# Shaping a nanobody against an excisionase-family domain

A tryptophan on one helix of the target marks a site it shares with nearby loops and short strands. The target is a bacterial DNA-binding domain protein of the excisionase family, and the binder is a nanobody (VHH). All structures here are predictions, and every verdict on binding comes from scoring their interfaces, not from measurement.

Target: MPDNQRLNQEYDILSKKEVAAYLRLDEHTAYRMARKGEIPAYKVAGQWRFKKMMIEEWLEQNLKYEKQGGQ

Starting nanobody: EVQLVESGGGLVQPGGSLRLSCAASGRTLSNYPTGWYRQAPGKGRELVAGINVIGDRTGYADSVKGRFTISRDNAKNTLYLQMNSLRPEDTAVYYCAFIGYVAYEDGPVKTYYWGQGTLVTVSS

Co-folded model of the target and the binder:
């Protein structure tokens, strides 16, 4: 069943190293952007985590989606 | 420290044009989604125009499409709104804004950063 593999892909959680590679940035830049609030991030137990889909939405976002994402 | 300073507002007759500017300091605007909002007397603040982080996509409220153009000059760290064919219903305080995020364990929360606003009055 391919569904288990697809479920893992739907919940892709990226580390700081992985999101930096995805955005073609070095890790220090990705860390600085997360700390400054420039990219959407989770901070779990002192560690930075990123949902790949949120990063992709952030890249494509214009402000008309702002009304829907107020929370 | 972060500052957004709007300018370019004023009194203009219907059919006229204005160009609003928003100069930013303390943050690089091209790292954030940015946009223009307005608030007419007695009404809520509404989105007028936005530009994405990459700068290749823009969006407009239906009431201003074809009349207003948002743009961003990354070298000057400045956001612009060109307003043409102005109407009395465009009368409002105009604010520039960008969106940042605060990271929590249960997810990022969007945080809006606002300027002080610039008044646009459209009246004959």
């Amino acid at each position: 069943m391919p569904d288990n593999q697809r479920l893992n892909q739907e919940y892709d959680i990226l580390s700081k190293k992985e999101v930096a590679a995805y955005l073609r940035l070095d890790e220090h830049t990705a860390y600085r952007m997360a700390r400054k609030g420039e990219i959407p991030a989770y901070k779990v137990a002192g560690q930075w985590r990123f949902k790949k889909m949120m990063i992709e939405e952030w890249l494509e976002q214009n402000l008309k989606y702002e009304k829907q994402g107020g929370q | 420290e972060v500052q957004l300073v709007e300018s370019g507002g004023g009194l203009v007759q219907p059919g006229g044009s204005l160009r609003l500017s928003c100069a930013a300091s303390g943050r690089t605007l091209s790292n954030y989604p940015t946009g223009w909002y307005r608030q007419a007397p007695g009404k809520g603040r509404e989105l007028v125009a936005g530009i994405n982080v990459i700068g290749d996509r823009t969006g407009y409220a239906d009431s201003v499409k074809g009349r207003f153009t948002i743009s961003r000059d990354n070298a000057k760290n400045t956001l612009y709104l060109q307003m043409n064919s102005l109407r009395p219903e465009d009368t409002a305080v105009y604010y520039c804004a960008f969106i940042g995020y605060v990271a929590y364990e249960d997810g990022p929360v969007k945080t809006y950063y606002w300027g002080q606003g610039t008044l646009v009055t459209v009246s004959s």

Numbering runs sequentially along each chain, without an antibody scheme. Each candidate makes substitutions in the best nanobody so far, called the reference, and they carry forward only if it becomes the new reference. CDR1, CDR2 and CDR3 are the nanobody's binding loops.

## Candidate 1

What follows from changing threonine 34 to phenylalanine, glycine 50 to proline and tyrosine 101 to glycine?

Result: The modelled interaction gets much weaker, with no reliable pose. CDR3's Tyr101 lies against target Gly37, Ile39, Pro40 and Trp58. Losing its ring is plausibly costly, though the other substitutions, both near target Leu63, may contribute.

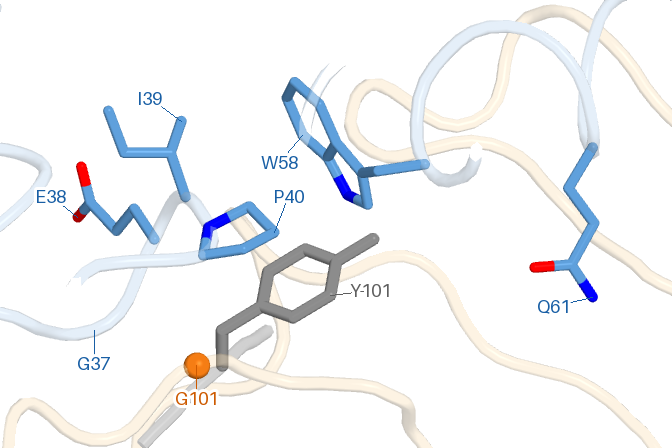
Tyrosine 101 to glycine near target Pro40 and Trp58, with the old side chain gray, the new orange and target residues blue. The close-ups each come from a single predicted structure, whose polar contacts are dashed; only those that persist from model to model count as bonds in the text.

## Candidate 2

How does glycine 107 to valine fare in CDR3?

Result: Much weaker is the modelled verdict, and the pose becomes uncertain. Gly107 only grazes target Ala41 and Tyr42, so the loop may need its small size or backbone freedom.

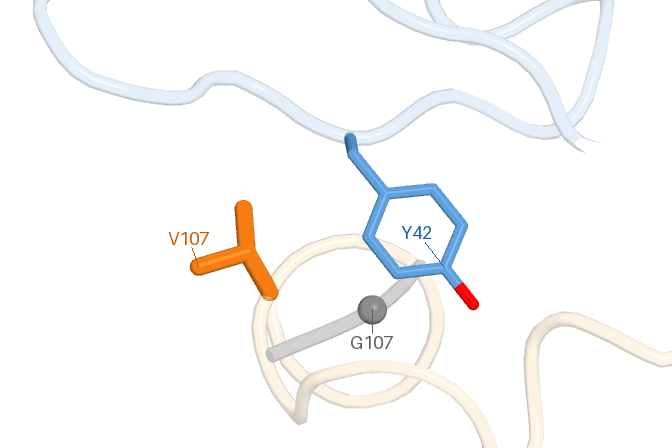
Glycine 107 to valine, overlaid on the earlier pose, beside target Tyr42.

## Candidate 3

What does isoleucine 54 to phenylalanine do in CDR2?

Result: The modelled interaction gets stronger, making this the reference. Where isoleucine brushes target Leu59, phenylalanine rests against target Asn62. Binder Asn52 and Val53 gain hydrogen bonds to Asn62, suggesting that the larger ring helps seat the loop.

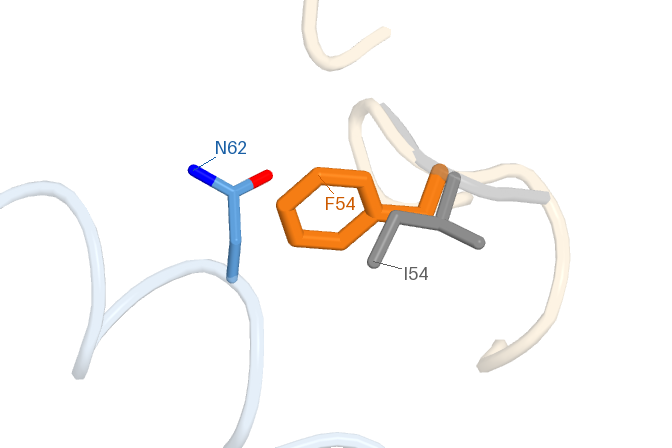
Isoleucine 54 to phenylalanine, overlaid on the new pose, beside target Asn62.

## Candidate 4

What about glycine 107 to aspartate?

Result: This makes the modelled interaction much weaker. Aspartate forms a salt bridge with target Lys51, but the pose shifts and CDR2's new hydrogen bonds to target Asn62 disappear. One charge pair apparently cannot repay the disruption.

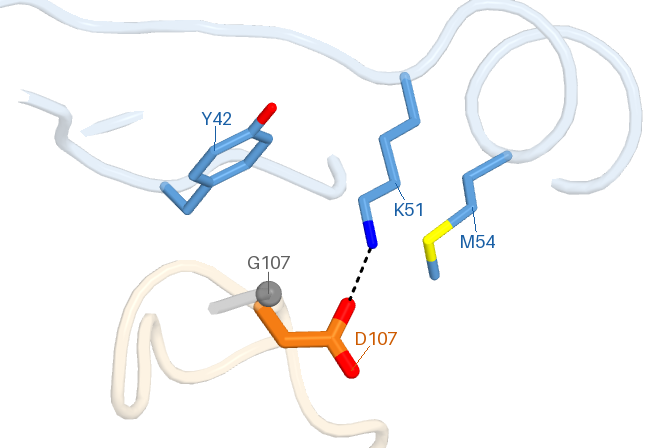
Glycine 107 to aspartate near target Tyr42, Lys51 and Met54.

## Candidate 5

How do aspartate 56 to glutamine, alanine 103 to tryptophan and proline 108 to leucine combine?

Result: The modelled interaction is far weaker, with no dependable placement. In the reference, Asp56 pairs with target Lys67, while Ala103 nestles against target Ala41, Tyr42 and Trp48, near Pro108. Tryptophan could crowd that spot, but its effect is not isolated.

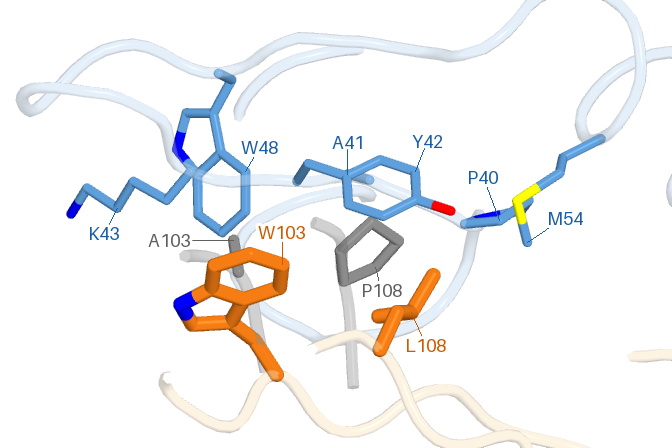
Proline 108 to leucine and alanine 103 to tryptophan near target Tyr42, Trp48 and Met54.

## Candidate 6

What happens with proline 108 to methionine?

Result: The modelled interaction holds about level. Methionine covers the same target residues, Pro40, Ala41, Tyr42 and Met54, while a shifted pose trades contacts elsewhere. A flexible nonpolar chain can apparently stand in for proline.

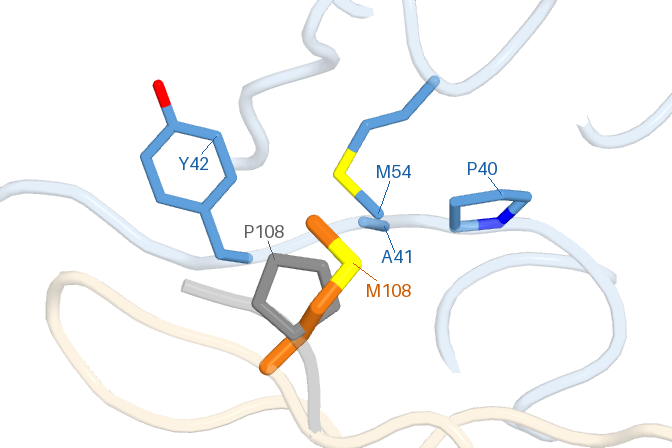
Proline 108 to methionine against target Pro40, Ala41, Tyr42 and Met54.

## Candidate 7

What comes of aspartate 56 to serine in CDR2?

Result: Little changes in modelled strength. The salt bridge to target Lys67 and backbone bond to target Gln68 go, but in the shifted pose binder Lys110 pairs with target Glu66, perhaps compensating.

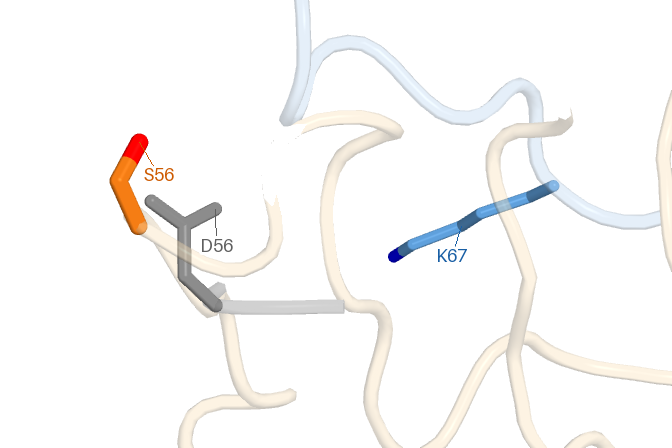
Aspartate 56 to serine near target Lys67.

## Candidate 8

What is the effect of tyrosine 32 to leucine, isoleucine 99 to threonine and glycine 100 to leucine?

Result: A stronger modelled interaction makes this the reference. CDR1's Leu32 stays against target Glu38 but loses tyrosine's hydrogen bond to target Lys36. In CDR3, previously unengaged position 99 now hydrogen-bonds to target Gln61, and Leu100 adds packing on target Gly37 and Glu38. The pose shifts, and binder Arg27 pairs with Glu38. The three substitutions share the credit.

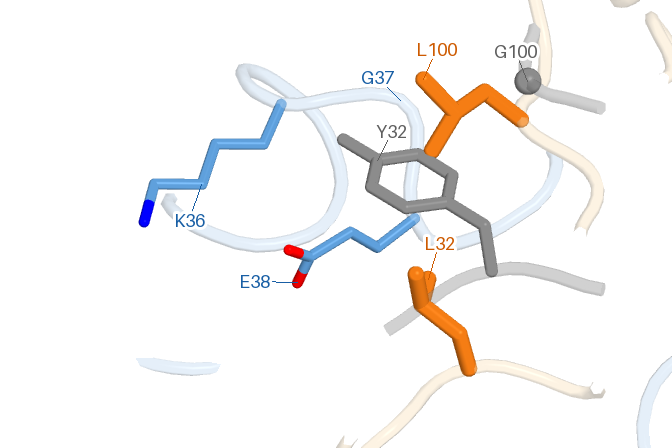
Tyrosine 32 to leucine and glycine 100 to leucine near target Lys36, Gly37 and Glu38.

## Candidate 9

How does isoleucine 51 to valine compare?

Result: The modelled interaction is essentially unchanged. Both CDR2 residues only skim target Gln61 and Asn62, so the missing carbon probably matters little.

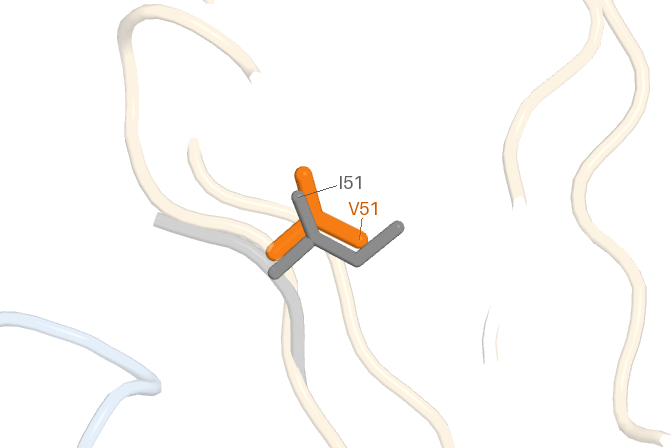
Isoleucine 51 to valine, with no target residue close enough to draw.

## Candidate 10

What follows from valine 53 to isoleucine, phenylalanine 54 to proline and proline 108 to aspartate?

Result: The modelled interaction gets far weaker, and no convincing pose emerges. These positions pack on target Trp58, Leu59 and the Pro40–Tyr42 stretch, respectively. Removing a ring and placing charge on a largely nonpolar patch are both plausible causes.

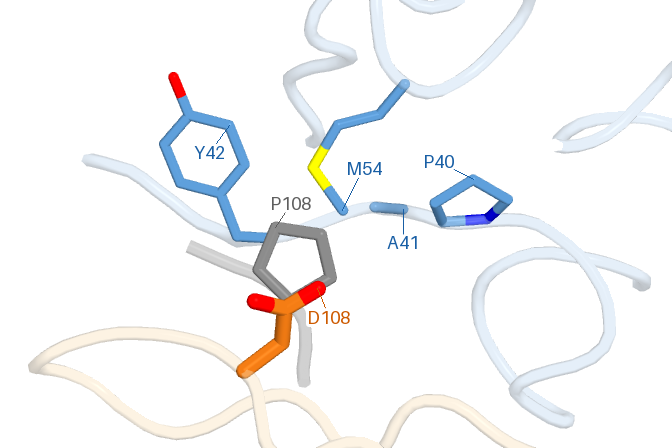
Proline 108 to aspartate, overlaid on the earlier pose, near target Pro40, Tyr42 and Met54.

## Candidate 11

And isoleucine 51 to histidine?

Result: Modelled strength stays about the same. His51 hydrogen-bonds to target Asn62 through its backbone, which suggests that the side chain matters little here.

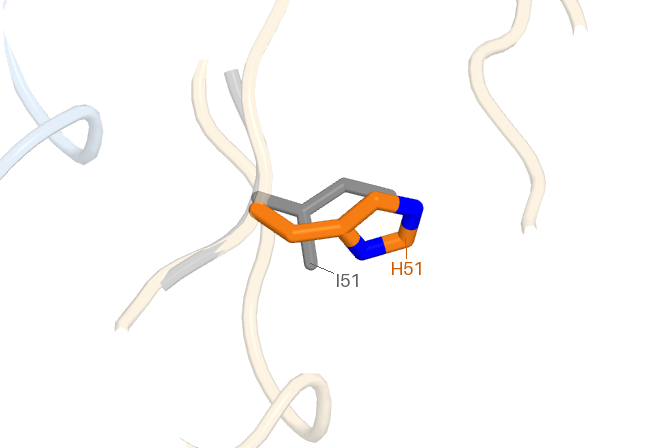
Isoleucine 51 to histidine, with no target residue within drawing range.

## Candidate 12

How does CDR2 respond to glycine 50 to valine, arginine 57 to alanine and threonine 58 to valine?

Result: The candidate's modelled interaction is much weaker. Arg57's salt bridge to target Glu60 and packing on target Leu63 vanish. The pose shifts, bringing the new residues against target Tyr65, Glu66 and Gln68, apparently a poor exchange for contacts lost at target Gln61 and Asn62.

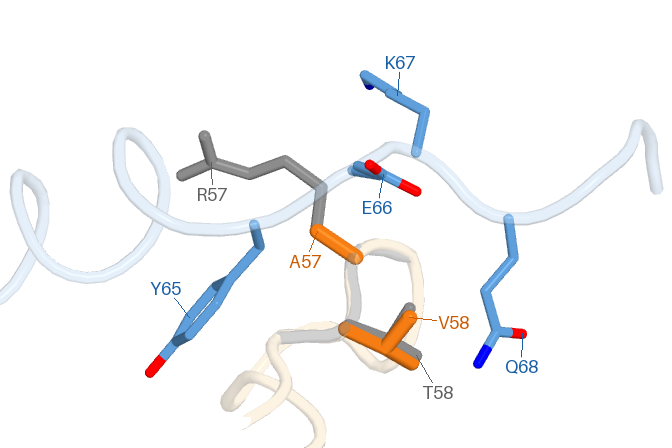
Arginine 57 to alanine and threonine 58 to valine, overlaid on the new pose, near target Tyr65 through Gln68.

## Candidate 13

What about phenylalanine 54 to tyrosine, threonine 99 to asparagine and tyrosine 101 to methionine?

Result: The modelled interaction turns far weaker, leaving the pose unresolved. In the reference, Phe54 meets target Leu59, and Thr99 and Tyr101 both hydrogen-bond to target Gln61. Losing the ring against target Trp58 may matter, but the effects cannot be separated.

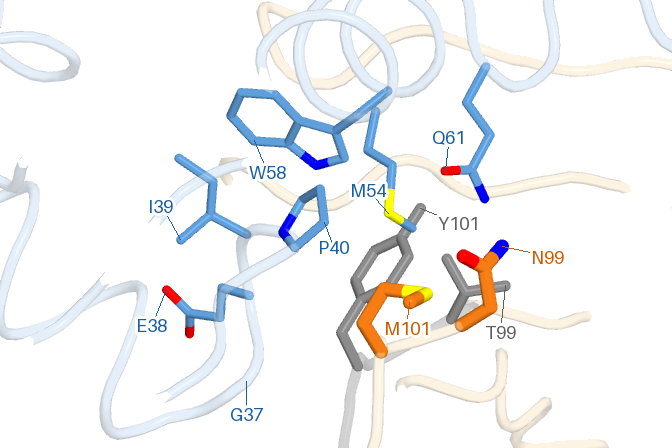
Tyrosine 101 to methionine and threonine 99 to asparagine, overlaid on the earlier pose, near target Trp58 and Gln61.

## Candidate 14

How do threonine 99 to isoleucine, leucine 100 to glycine and glycine 107 to aspartate fare?

Result: Together they give a weaker modelled interaction. Asp107 again pairs with target Lys51, but the hydrogen bonds to target Gln61, Leu100's packing and binder Arg27's salt bridge are lost. Aspartate is already unfavorable alone, so the cost of the two reversions is unclear.

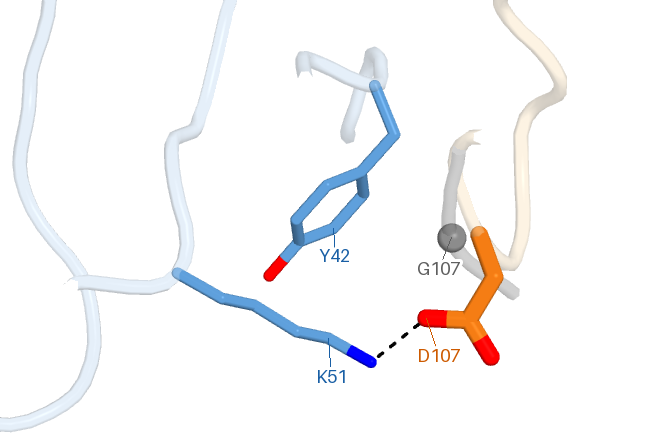
Glycine 107 to aspartate near target Tyr42 and Lys51.

## Candidate 15

What does proline 108 to arginine do?

Result: The modelled interaction gets weaker. Arginine leaves proline's patch to reach target Trp48 and the backbone of target Ala34, while binder Ala103 loses Trp48. Given methionine's neutral showing, covering the original patch seems to be what counts.

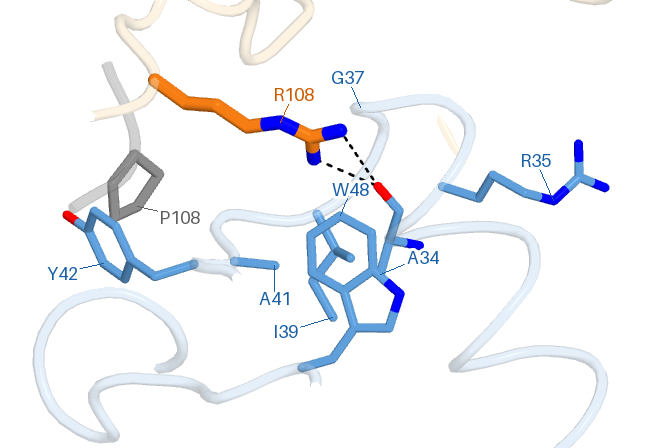
Proline 108 to arginine near target Ala34, Tyr42 and Trp48.

## Candidate 16

What comes of leucine 32 to valine, glycine 59 to phenylalanine and tyrosine 104 to histidine?

Result: A much weaker modelled interaction follows. Val32 still meets target Glu38, but Phe59 and His104 find no lasting partner. The pose shifts, and binder Thr34 and Leu47 lose target Asn62. Added bulk where Gly59 borders Asn62 is one possible cause.

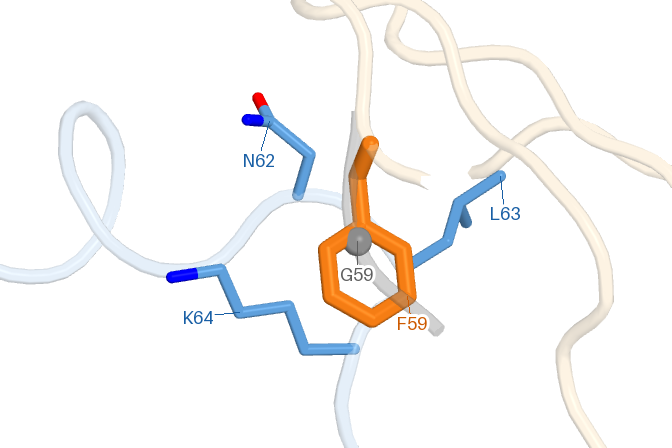
Glycine 59 to phenylalanine near target Asn62, Leu63 and Lys64.

## Candidate 17

How do isoleucine 51 to leucine, glycine 107 to alanine and proline 108 to leucine compare?

Result: The modelled interaction comes out weaker. Leu51 bonds to target Asn62 through its backbone and Leu108 keeps proline's partners, but Ala107 makes no stable contact and binder Ala103 loses target Trp48. Earlier candidates make losing the glycine a suspect, without proving it.

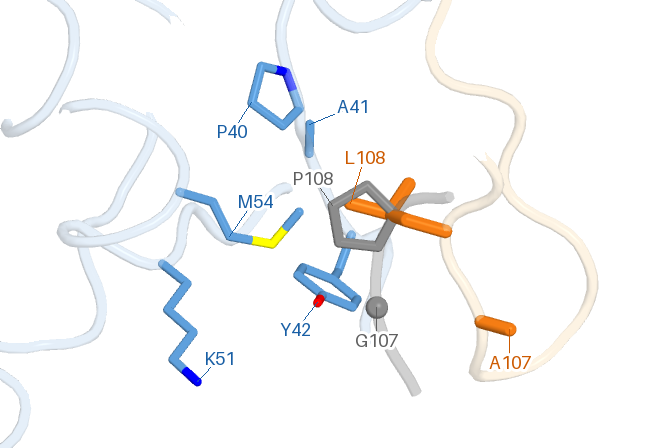
Proline 108 to leucine and glycine 107 to alanine near target Tyr42, Lys51 and Met54.

## Candidate 18

What happens with asparagine 52 to leucine, tyrosine 104 to valine and proline 108 to isoleucine?

Result: In the model the interaction gets far weaker, with no trustworthy pose. The reference has Asn52 against target Leu63, Tyr104 grazing target Tyr42 and Pro108 on its usual patch. These contacts do not explain the drop.

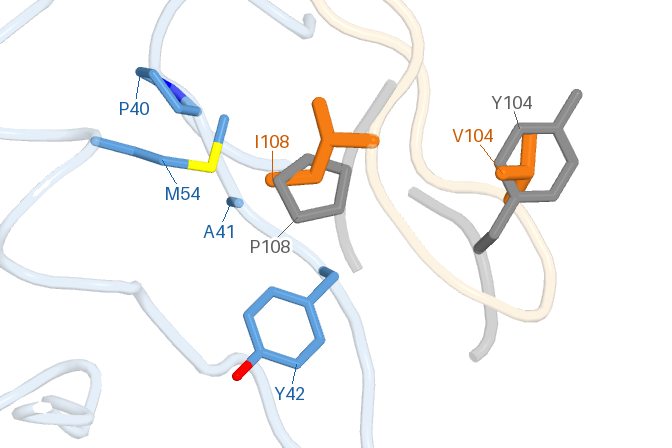
Proline 108 to isoleucine and tyrosine 104 to valine near target Pro40, Tyr42 and Met54.

## Candidate 19

What follows from asparagine 31 to serine, tyrosine 101 to phenylalanine and tyrosine 104 to arginine?

Result: The modelled interaction gets stronger, and this becomes the reference. CDR1's position 31 goes from brushing target Met33 to hydrogen-bonding with target Glu38. Phe101 gives up the bond to target Gln61 but keeps the ring packing and backbone bond to target Gly37. Arg104 makes a backbone bond with target Lys43. No substitution can be credited alone.

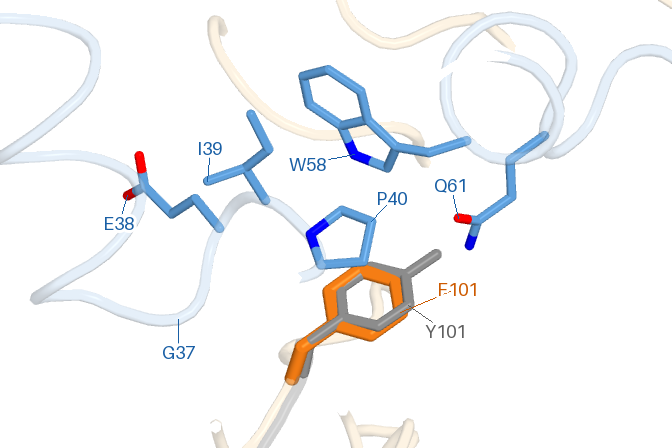
Tyrosine 101 to phenylalanine near target Gly37, Ile39, Pro40, Trp58 and Gln61.

## What this target wants

Candidate 19 is the best overall and retains the substitutions of candidates 3 and 8. Its interface is confidently predicted, and its modelled interaction is far stronger than at the start.

Final nanobody: EVQLVESGGGLVQPGGSLRLSCAASGRTLSSLPTGWYRQAPGKGRELVAGINVFGDRTGYADSVKGRFTISRDNAKNTLYLQMNSLRPEDTAVYYCAFTLFVAREDGPVKTYYWGQGTLVTVSS

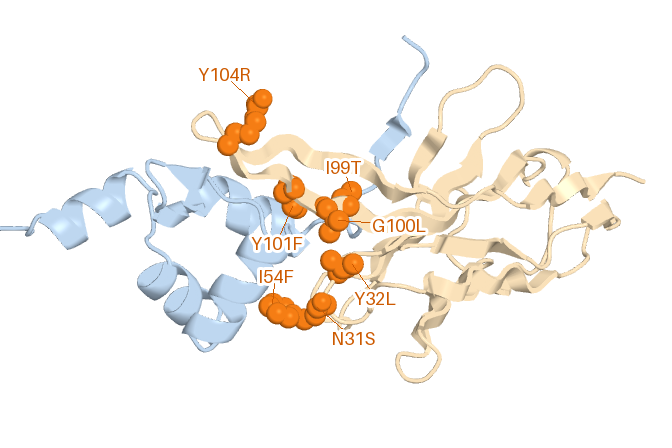
The final complex, with the target pale blue, the binder pale orange and side chains differing from the start as orange spheres.

The predictions favor a largely nonpolar core: an aromatic ring at binder position 101 against target Ile39, Pro40 and Trp58, Val53 and Phe54 against target Trp58 and Leu59, and compact Ala103 beside target Trp48. Binder position 108 suits proline or methionine covering target Pro40, Ala41, Tyr42 and Met54.

Around this core, the favored design surrounds target Glu38 with Arg27, Ser31, Leu32 and Leu100, offers Thr99 to target Gln61 and pairs Arg57 with target Glu60. Backbone bonds from binder positions 34, 47, 101 and 104 complete the fit. Several of these features are only tested in groups.

Binder positions 51 and 56 appear tolerant. The predictions argue against replacing Gly107, putting charge at 108 or, less certainly, removing the ring at 101. They also disfavor gaining a salt bridge at the expense of established contacts.